Minibinder variants against a Ruminococcus relaxase domain

The target is a relaxase/mobilization nuclease domain-containing protein from Ruminococcus.

Target sequence: MVLVKLKRDTYGVASDYLRMSLEYIYNPDKAKHMNGFGVSTHDAETTQSQFDYVKHYFHRTADNPLVHLIVSFPKEVKTLEKAIELAYYIAFYFKDEYQVIWVIHYKATERSFYHIHLILNPVSFKTGLLYNTSRPNMAYFCDWIESRTHMKTLYFFADLTSSDDI

Starting binder: MKKLTEEEAEELIEKEIEKIMQEFALKIEQLYEYFEKKSGGNLTIEDEEELDEVELRLIEKMFDEIDDMEDKIMQMVQ

Modelled complex:
């Protein structure tokens, strides 16, 4: 089973959050493979500048600077070559609307060997609208992953419903 | 012993997955609250790595519970 998680902003007002997040995932000791659509993966500063260009073009200056998704593969995905192939299919979901960088990390556990970090510009370069991270929209992303990987995919939601229909 | 159709088993599994996810979502929320309080809202890179490690362990335990539940329900299928 593939797991999709939206990484929480643990320090959401830091002026350097985008740069720090990019430098974290770009780290050559952890990163086994890196690629991007609509954005350079040369270095974190270049990536940040290219995200900022789109945000400036659409006048989006006050929002969360990034969307960080984590996709964990089951241990049946045993090779970097297979992880690269699947990551490309997964990232293709965003190709025509959002700048996206993805990085494959290796961390062996009992259930998984590879996971990918996707960092999106939340501002669509097509429309200027923000990426919608609601449960229904994340379900469409999971359906895309299932259709391309043939592996059941679960979105791990972190929002609690205690405040709405109590 | 109650017997289930495959369709009934799938529906029950979906409901149980939702319950298990909600249980672990509460545990993850408590983990994030712990680290926010510990750091005063200023997590270091080391704090984020520790948080990510503990969260990963919780998620793996969640999958173990899901697998165990699915196995039990599938034993009820005719």
């Amino acid at each position: 089973m593939v797991l999709v998680k939206l990484k929480r902003d643990t320090y959401g007002v830091a002026s350097d959050y985008l740069r720090m997040s990019l430098e974290y995932i770009y780290n050559p000791d952890k990163a086994k493979h890196m690629n991007g659509f609509g954005v350079s993966t040369h270095d974190a500063e270049t990536t940040q500048s290219q995200f900022d260009y789109v945000k400036h073009y659409f006048h989006r200056t006050a929002d969360n600077p990034l969307v960080h998704l984590i996709v964990s593969f089951p241990k049946e995905v045993k090779t970097l070559e297979k992880a690269i192939e699947l990551a490309y299919y997964i990232a293709f979901y965003f190709k025509d609307e959002y700048q996206v960088i993805w990085v494959i990390h290796y961390k062996a556990t009992e259930r998984s060997f590879y996971h990918i970090h996707l960092i999106l510009n939340p501002v669509s370069f097509k429309t200027g609208l923000l990426y919608n991270t609601s449960r229904p929209n994340m379900a469409y992303f999971c359906d895309w992953i299932e259709s391309r990987t043939h592996m059941k995919t679960l979105y791990f939601f972190a929002d609690l419903t205690s405040s709405d229909d109590i | 012993m109650k017997k289930l159709t495959e369709e009934e088993a799938e529906e029950l599994i979906e409901k149980e997955i939702e319950k298990i996810m909600q249980e672990f979502a509460l545990k993850i929320e408590q983990l994030y609250e712990y680290f926010e309080k510990k750091s005063g809202g200023n997590l270091t890179i080391e704090d984020e790595e520790e948080l990510d490690e503990v969260e990963l362990r919780l998620i793996e335990k969640m999958f173990d519970e899901i697998d165990d539940m699915e196995d039990k329900i599938m034993q009820m299928v005719q």

All structures and binding outcomes here are computed, and none has been checked by experiment.

1. The first change is E60K, and in the model it greatly impairs binding. The binder's Glu60, in helix 2, hydrogen-bonds to target Thr109 and lies against Arg111. With lysine the binder cannot be placed reliably, plausibly because its positive charge meets that arginine. The starting sequence remains the working design.

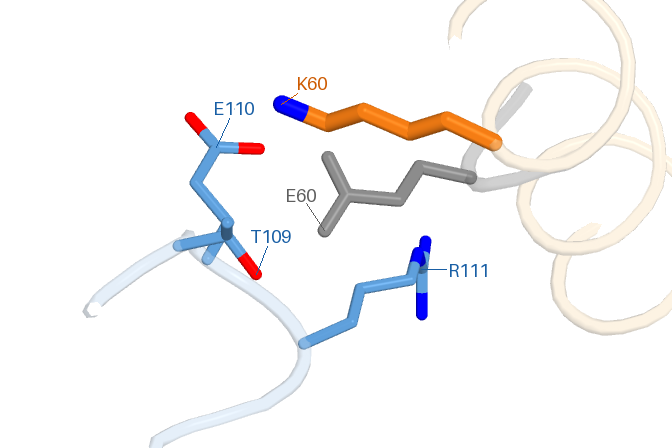
E60K beside target Thr109, Glu110 and Arg111, with the old side chain gray, the new one orange and target residues blue. Throughout, dashed lines are the polar contacts of just the one model drawn; only those that persist from model to model count as bonds in the text.

2. After E53K and I66T, predicted affinity is much lower. Binder Glu53 forms a salt bridge with target Lys107, while Ile66 only grazes target Leu154. No dependable complex emerges. Lysine facing lysine is the likelier culprit, though the changes are not separated.

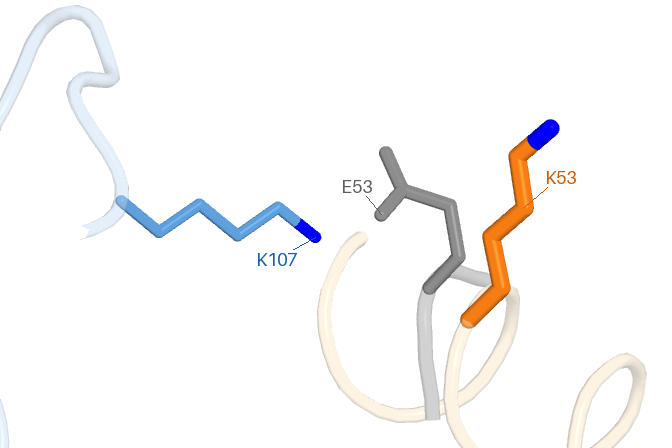
E53K near target Lys107.

3. With A25V and D52H, modelled binding drops sharply, and the binder's placement is uncertain. Its Ala25, in helix 1, brushes target Phe156, Phe157 and Leu160, and its Asp52 pairs with target Lys7. Crowding at 25 or a poorly fitting histidine could be responsible.

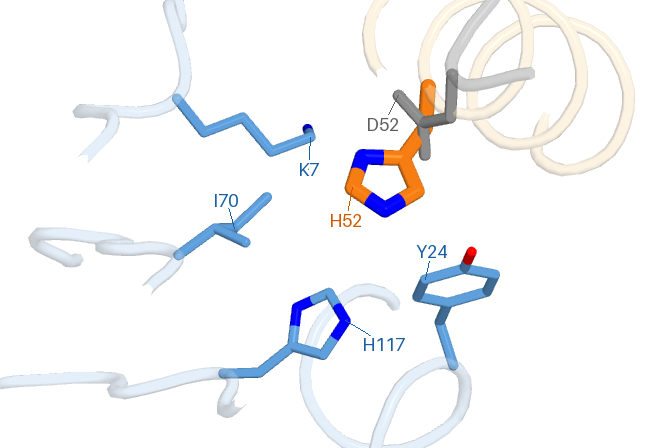
D52H among target Lys7, Tyr24, Ile70 and His117.

4. The next change, F63I, is predicted to stabilize the complex. Binder Phe63 contacts target Met1, Leu3 and Arg111, whereas isoleucine keeps only Arg111. Binder Glu70 gains a salt bridge to target Lys152, so the smaller side chain may let helix 2 settle differently. This becomes the working design.

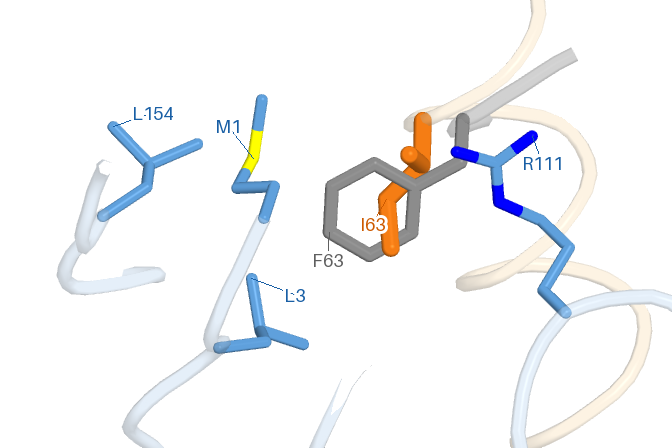
F63I with target Met1, Leu3, Arg111 and Leu154.

5. The E29Y, E55I variant is expected to lose affinity. The binder gives up two salt bridges, Glu29 to target Arg8 and Glu55 to target Lys5. Isoleucine still rests against Lys5, but tyrosine hardly reaches Arg8, and extra packing elsewhere apparently fails to compensate.

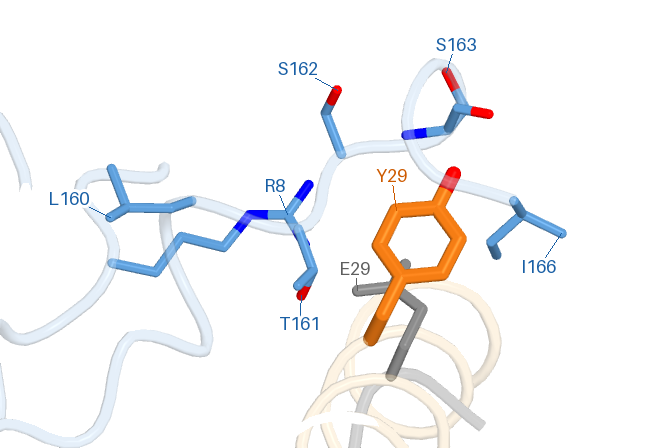
E29Y near target Arg8, Leu160 and Thr161.

6. Together, I45M and L51Y appear to enhance binding in the model. Neither original helix 2 residue has a lasting contact with the target. Now Met45 skims target Tyr24 and Tyr51 lies against target Thr10, so the longer side chains may be extending the interface. Both are kept.

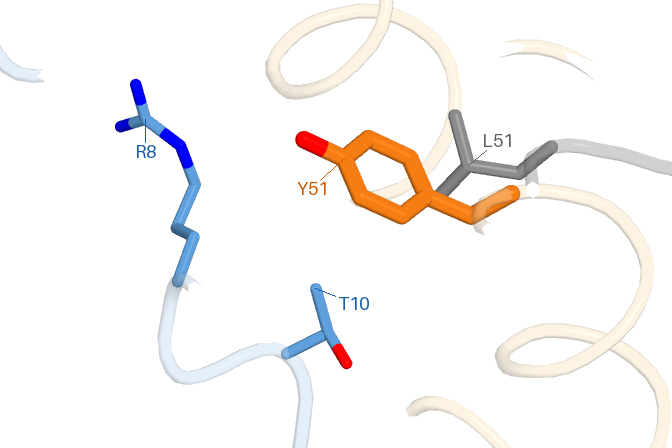
L51Y beside target Arg8 and Thr10.

7. After M21Q, E48I and R57D, predicted affinity is higher. Binder Gln21 retains methionine's packing with target Phe156 and Phe157 and adds hydrogen bonds to the backbone of Tyr155, Phe157 and Ala158. Binder Ile48 trades polar bonds to target Lys7 and Thr10 for hydrophobic contact with Tyr24, while still touching Tyr11. Binder Asp57 pairs with target Lys107, where arginine made no steady contact. Any of these could help, and all three carry forward.

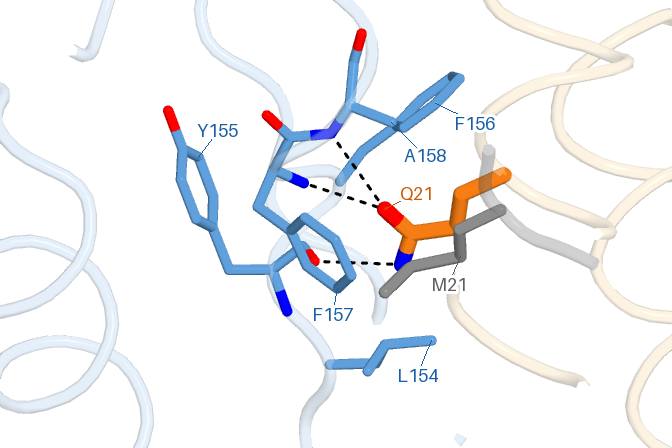
M21Q along target Leu154 to Ala158.

8. With E18A and D57E, modelled binding falls. Binder Ala18 loses most of the glutamate's contact with target Phe157. Glu57 keeps its charge but no longer pairs with target Lys107, suggesting that side-chain length matters there. Neither is kept.

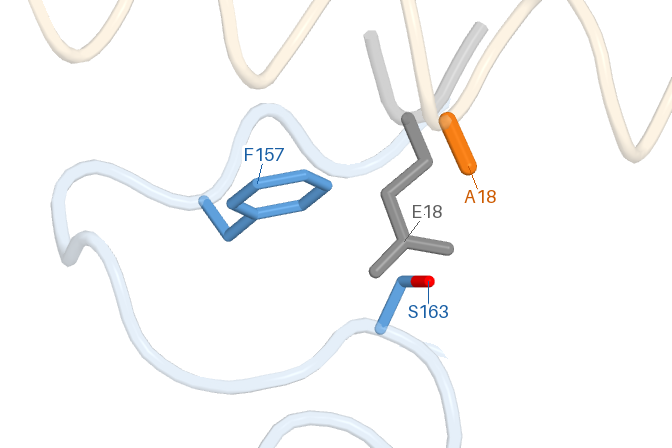
E18A near target Phe157 and Ser163.

9. Combining I48V and M62L is strongly destabilizing, by prediction. Binder Val48 holds target Tyr24 but loses Tyr11, and binder Leu62 holds target Phe156 but loses Leu3. Both changes look conservative, yet each shorter side chain reaches only one of two partners.

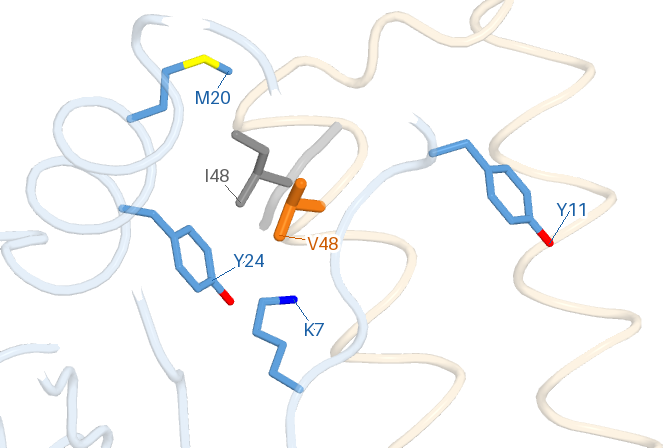
I48V among target Lys7, Tyr11, Met20 and Tyr24.

10. The A25I, E29Y variant is expected to lose much of its affinity. Binder Ile25 touches target Phe156 and Ala158 as alanine does, while Tyr29 exchanges the salt bridge with target Arg8 for contact with Leu160. The binder shifts, and its Glu18 and Gln21 leave target Phe157. Extra bulk at 25 may displace helix 1, though the broken bridge is equally suspect.

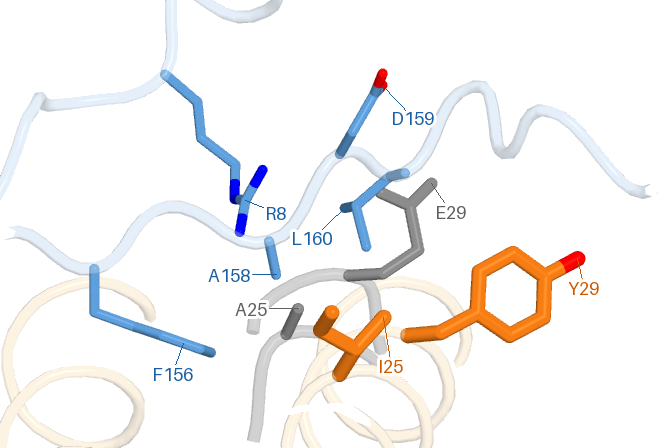
A25I and E29Y with target Arg8, Phe156, Ala158 and Leu160.

11. On its own, N42K impairs modelled binding and is set aside. Neither side chain in this binder loop steadily touches the target. Distant contacts rearrange, and binder Glu53 loses its bridge to target Lys30, but nothing local explains the result.

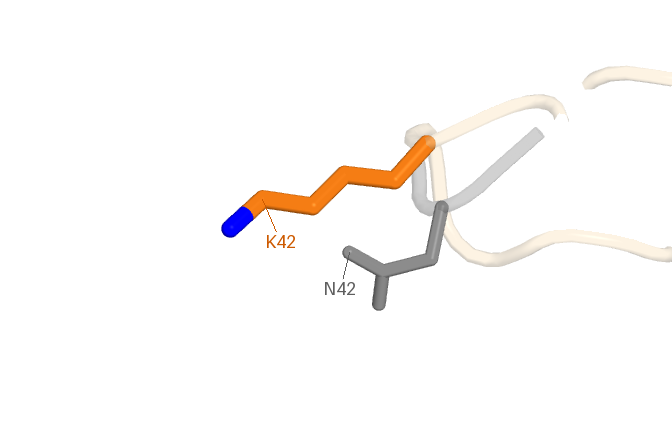
N42K, with the old binder laid onto the new pose and no target residue close enough to draw.

12. After F24M and E70F, predicted affinity is far lower, with no trustworthy binding arrangement. Binder Phe24 has only marginal contact with target Phe156, while binder Glu70 pairs with target Lys152. Losing that pair may matter, as may removing a ring that could support the binder's own fold.

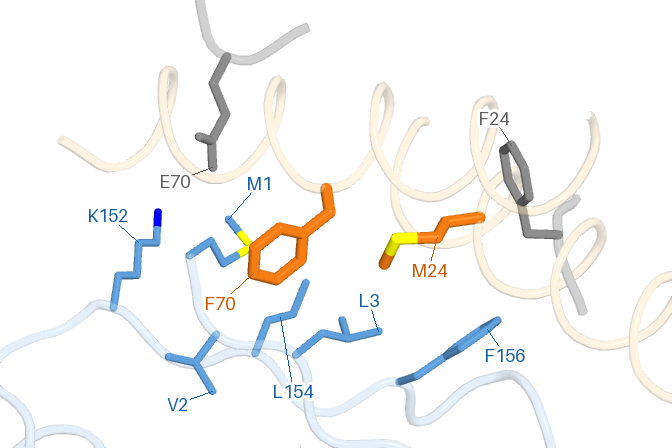
E70F and F24M laid onto the earlier design's pose, near target Met1, Leu3, Lys152, Leu154 and Phe156.

13. With N42K, D52M and L56Q, modelled binding drops steeply. Binder Lys42 still makes no steady contact. Binder Met52 lies against target Lys7 and Tyr24 but lacks aspartate's salt bridge and hydrogen bond to them. Binder Gln56 gives up leucine's packing with target His115 and merely brushes Ser72. The blame cannot be apportioned.

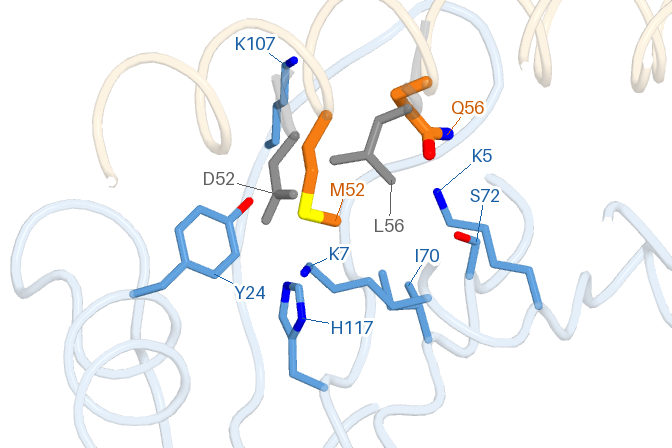
D52M and L56Q among target Lys7, Tyr24, Ile70, Ser72 and Lys107.

14. The single change M62I is predicted to be strongly destabilizing. Like leucine earlier, the binder's isoleucine keeps target Phe156 and loses Leu3. This suggests that methionine's long, flexible chain is what spans the two.

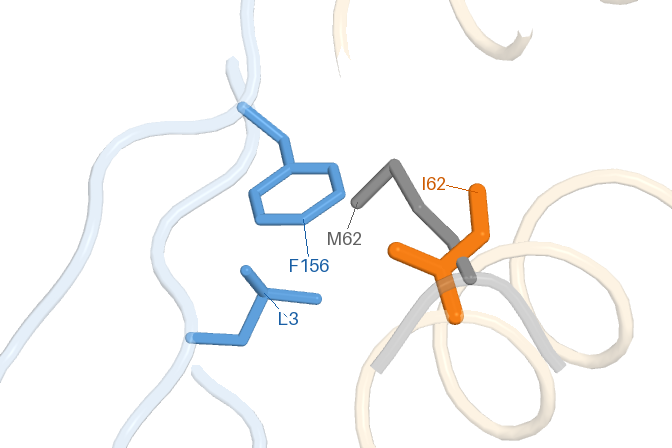
M62I with target Leu3 and Phe156.

15. The E53D, L56Y, E70Q variant is expected to bind far more weakly. The binder's shorter Asp53 loses the bridge to target Lys30, and its neutral Gln70 loses the bridge to Lys152. Binder Tyr56 contacts target Lys107 and Thr109 instead of His115. The two lost charge pairs are a plausible cause, though tyrosine may contribute.

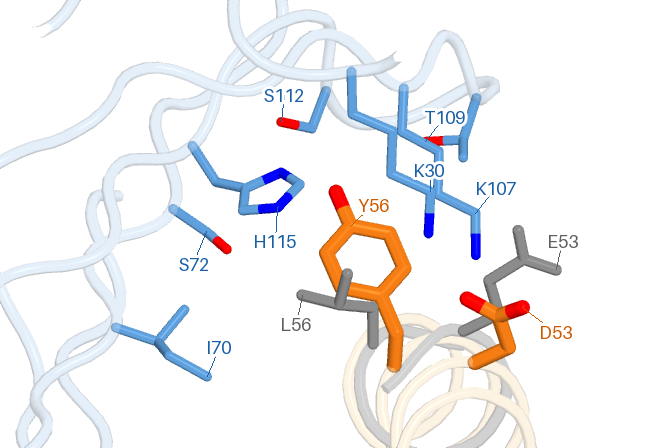
L56Y and E53D near target Lys30, Lys107, Thr109 and His115.

16. Modelled together, I28F, N42K and E60A appear to enhance binding, and all enter the working design. Binder Phe28 sits against target Lys5 and Phe156, where isoleucine made only glancing contacts. Binder Ala60 touches target Thr109 without a hydrogen bond, so that bond seems dispensable, and the trouble with E60K probably lay in lysine itself. Lys42, unfavorable alone and still without steady contact, may simply be a passenger.

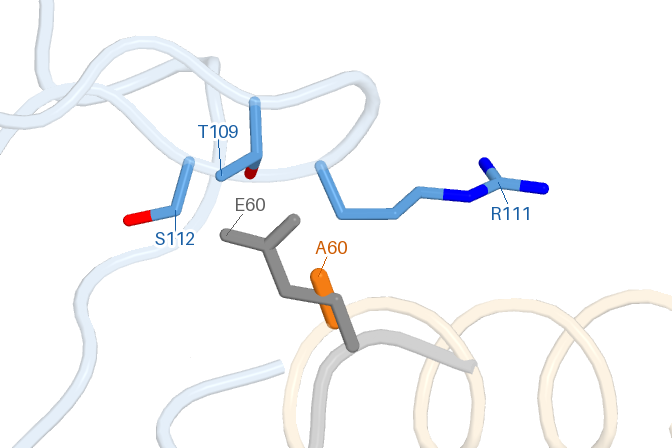
E60A beside target Thr109, Arg111 and Ser112.

17. After Q21F and D52M, predicted affinity is higher, and both are kept. Binder Gln21, by now only resting against target Phe156, gives way to a ring contacting Leu3, Tyr155, Phe156 and Phe157. Binder Met52 trades its polar bonds for packing with target Lys7, Ser21, Tyr24 and His68. Broader nonpolar contact probably explains the gain. D52M fared badly with Gln56 alongside it, so its value may depend on its neighbors.

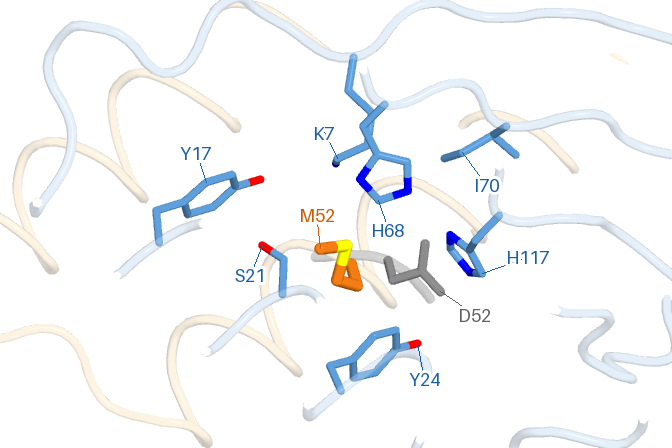
D52M among target Lys7, Tyr17, Ser21, Tyr24 and His68.

This last variant is the best overall, with a confidently modelled interface and much stronger predicted binding than the start.

Final binder: MKKLTEEEAEELIEKEIEKIFQEFALKFEQLYEYFEKKSGGKLTMEDIEEYMEVELDLIAKMIDEIDDMEDKIMQMVQ

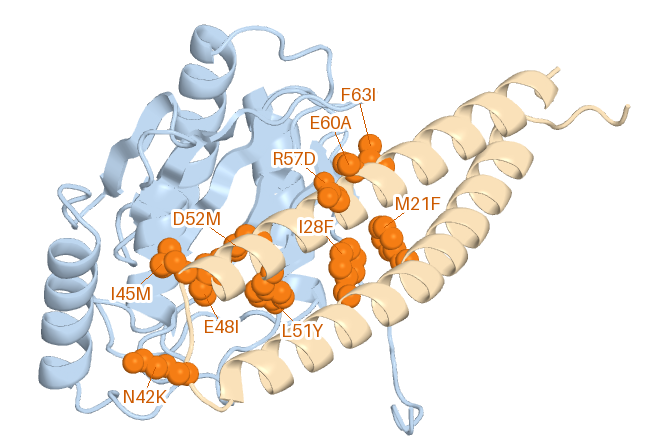
The final complex, with the target pale blue, the binder pale orange and side chains that differ from the start as orange spheres.

The predictions favor a binder that covers two hydrophobic areas of this target. Around target Leu3 and Phe156, they favor aromatic rings at binder positions 21 and 28, methionine at 62 and isoleucine at 63. Along the target helix bearing Tyr17, Met20 and Tyr24, they favor nonpolar side chains such as binder Met45, Ile48 and Met52, with Leu56 nearby against target Ile70 and His115. Acidic binder residues meet the surrounding positive charges: Glu29 at target Arg8, Glu55 at Lys5 and Lys7, Glu53 at Lys30 and Lys107, Asp57 at Lys107, Glu70 at Lys152, and Asp67, Asp68 and Asp71 at Arg111.

The predictions argue against lysine at binder positions 53 or 60, branched replacements for Ala25 or Met62, and giving up Glu29, Leu56 or Glu70. Only the preferences at 62 and 63 and the penalty for Lys60 rest on single changes, so the others are more tentative.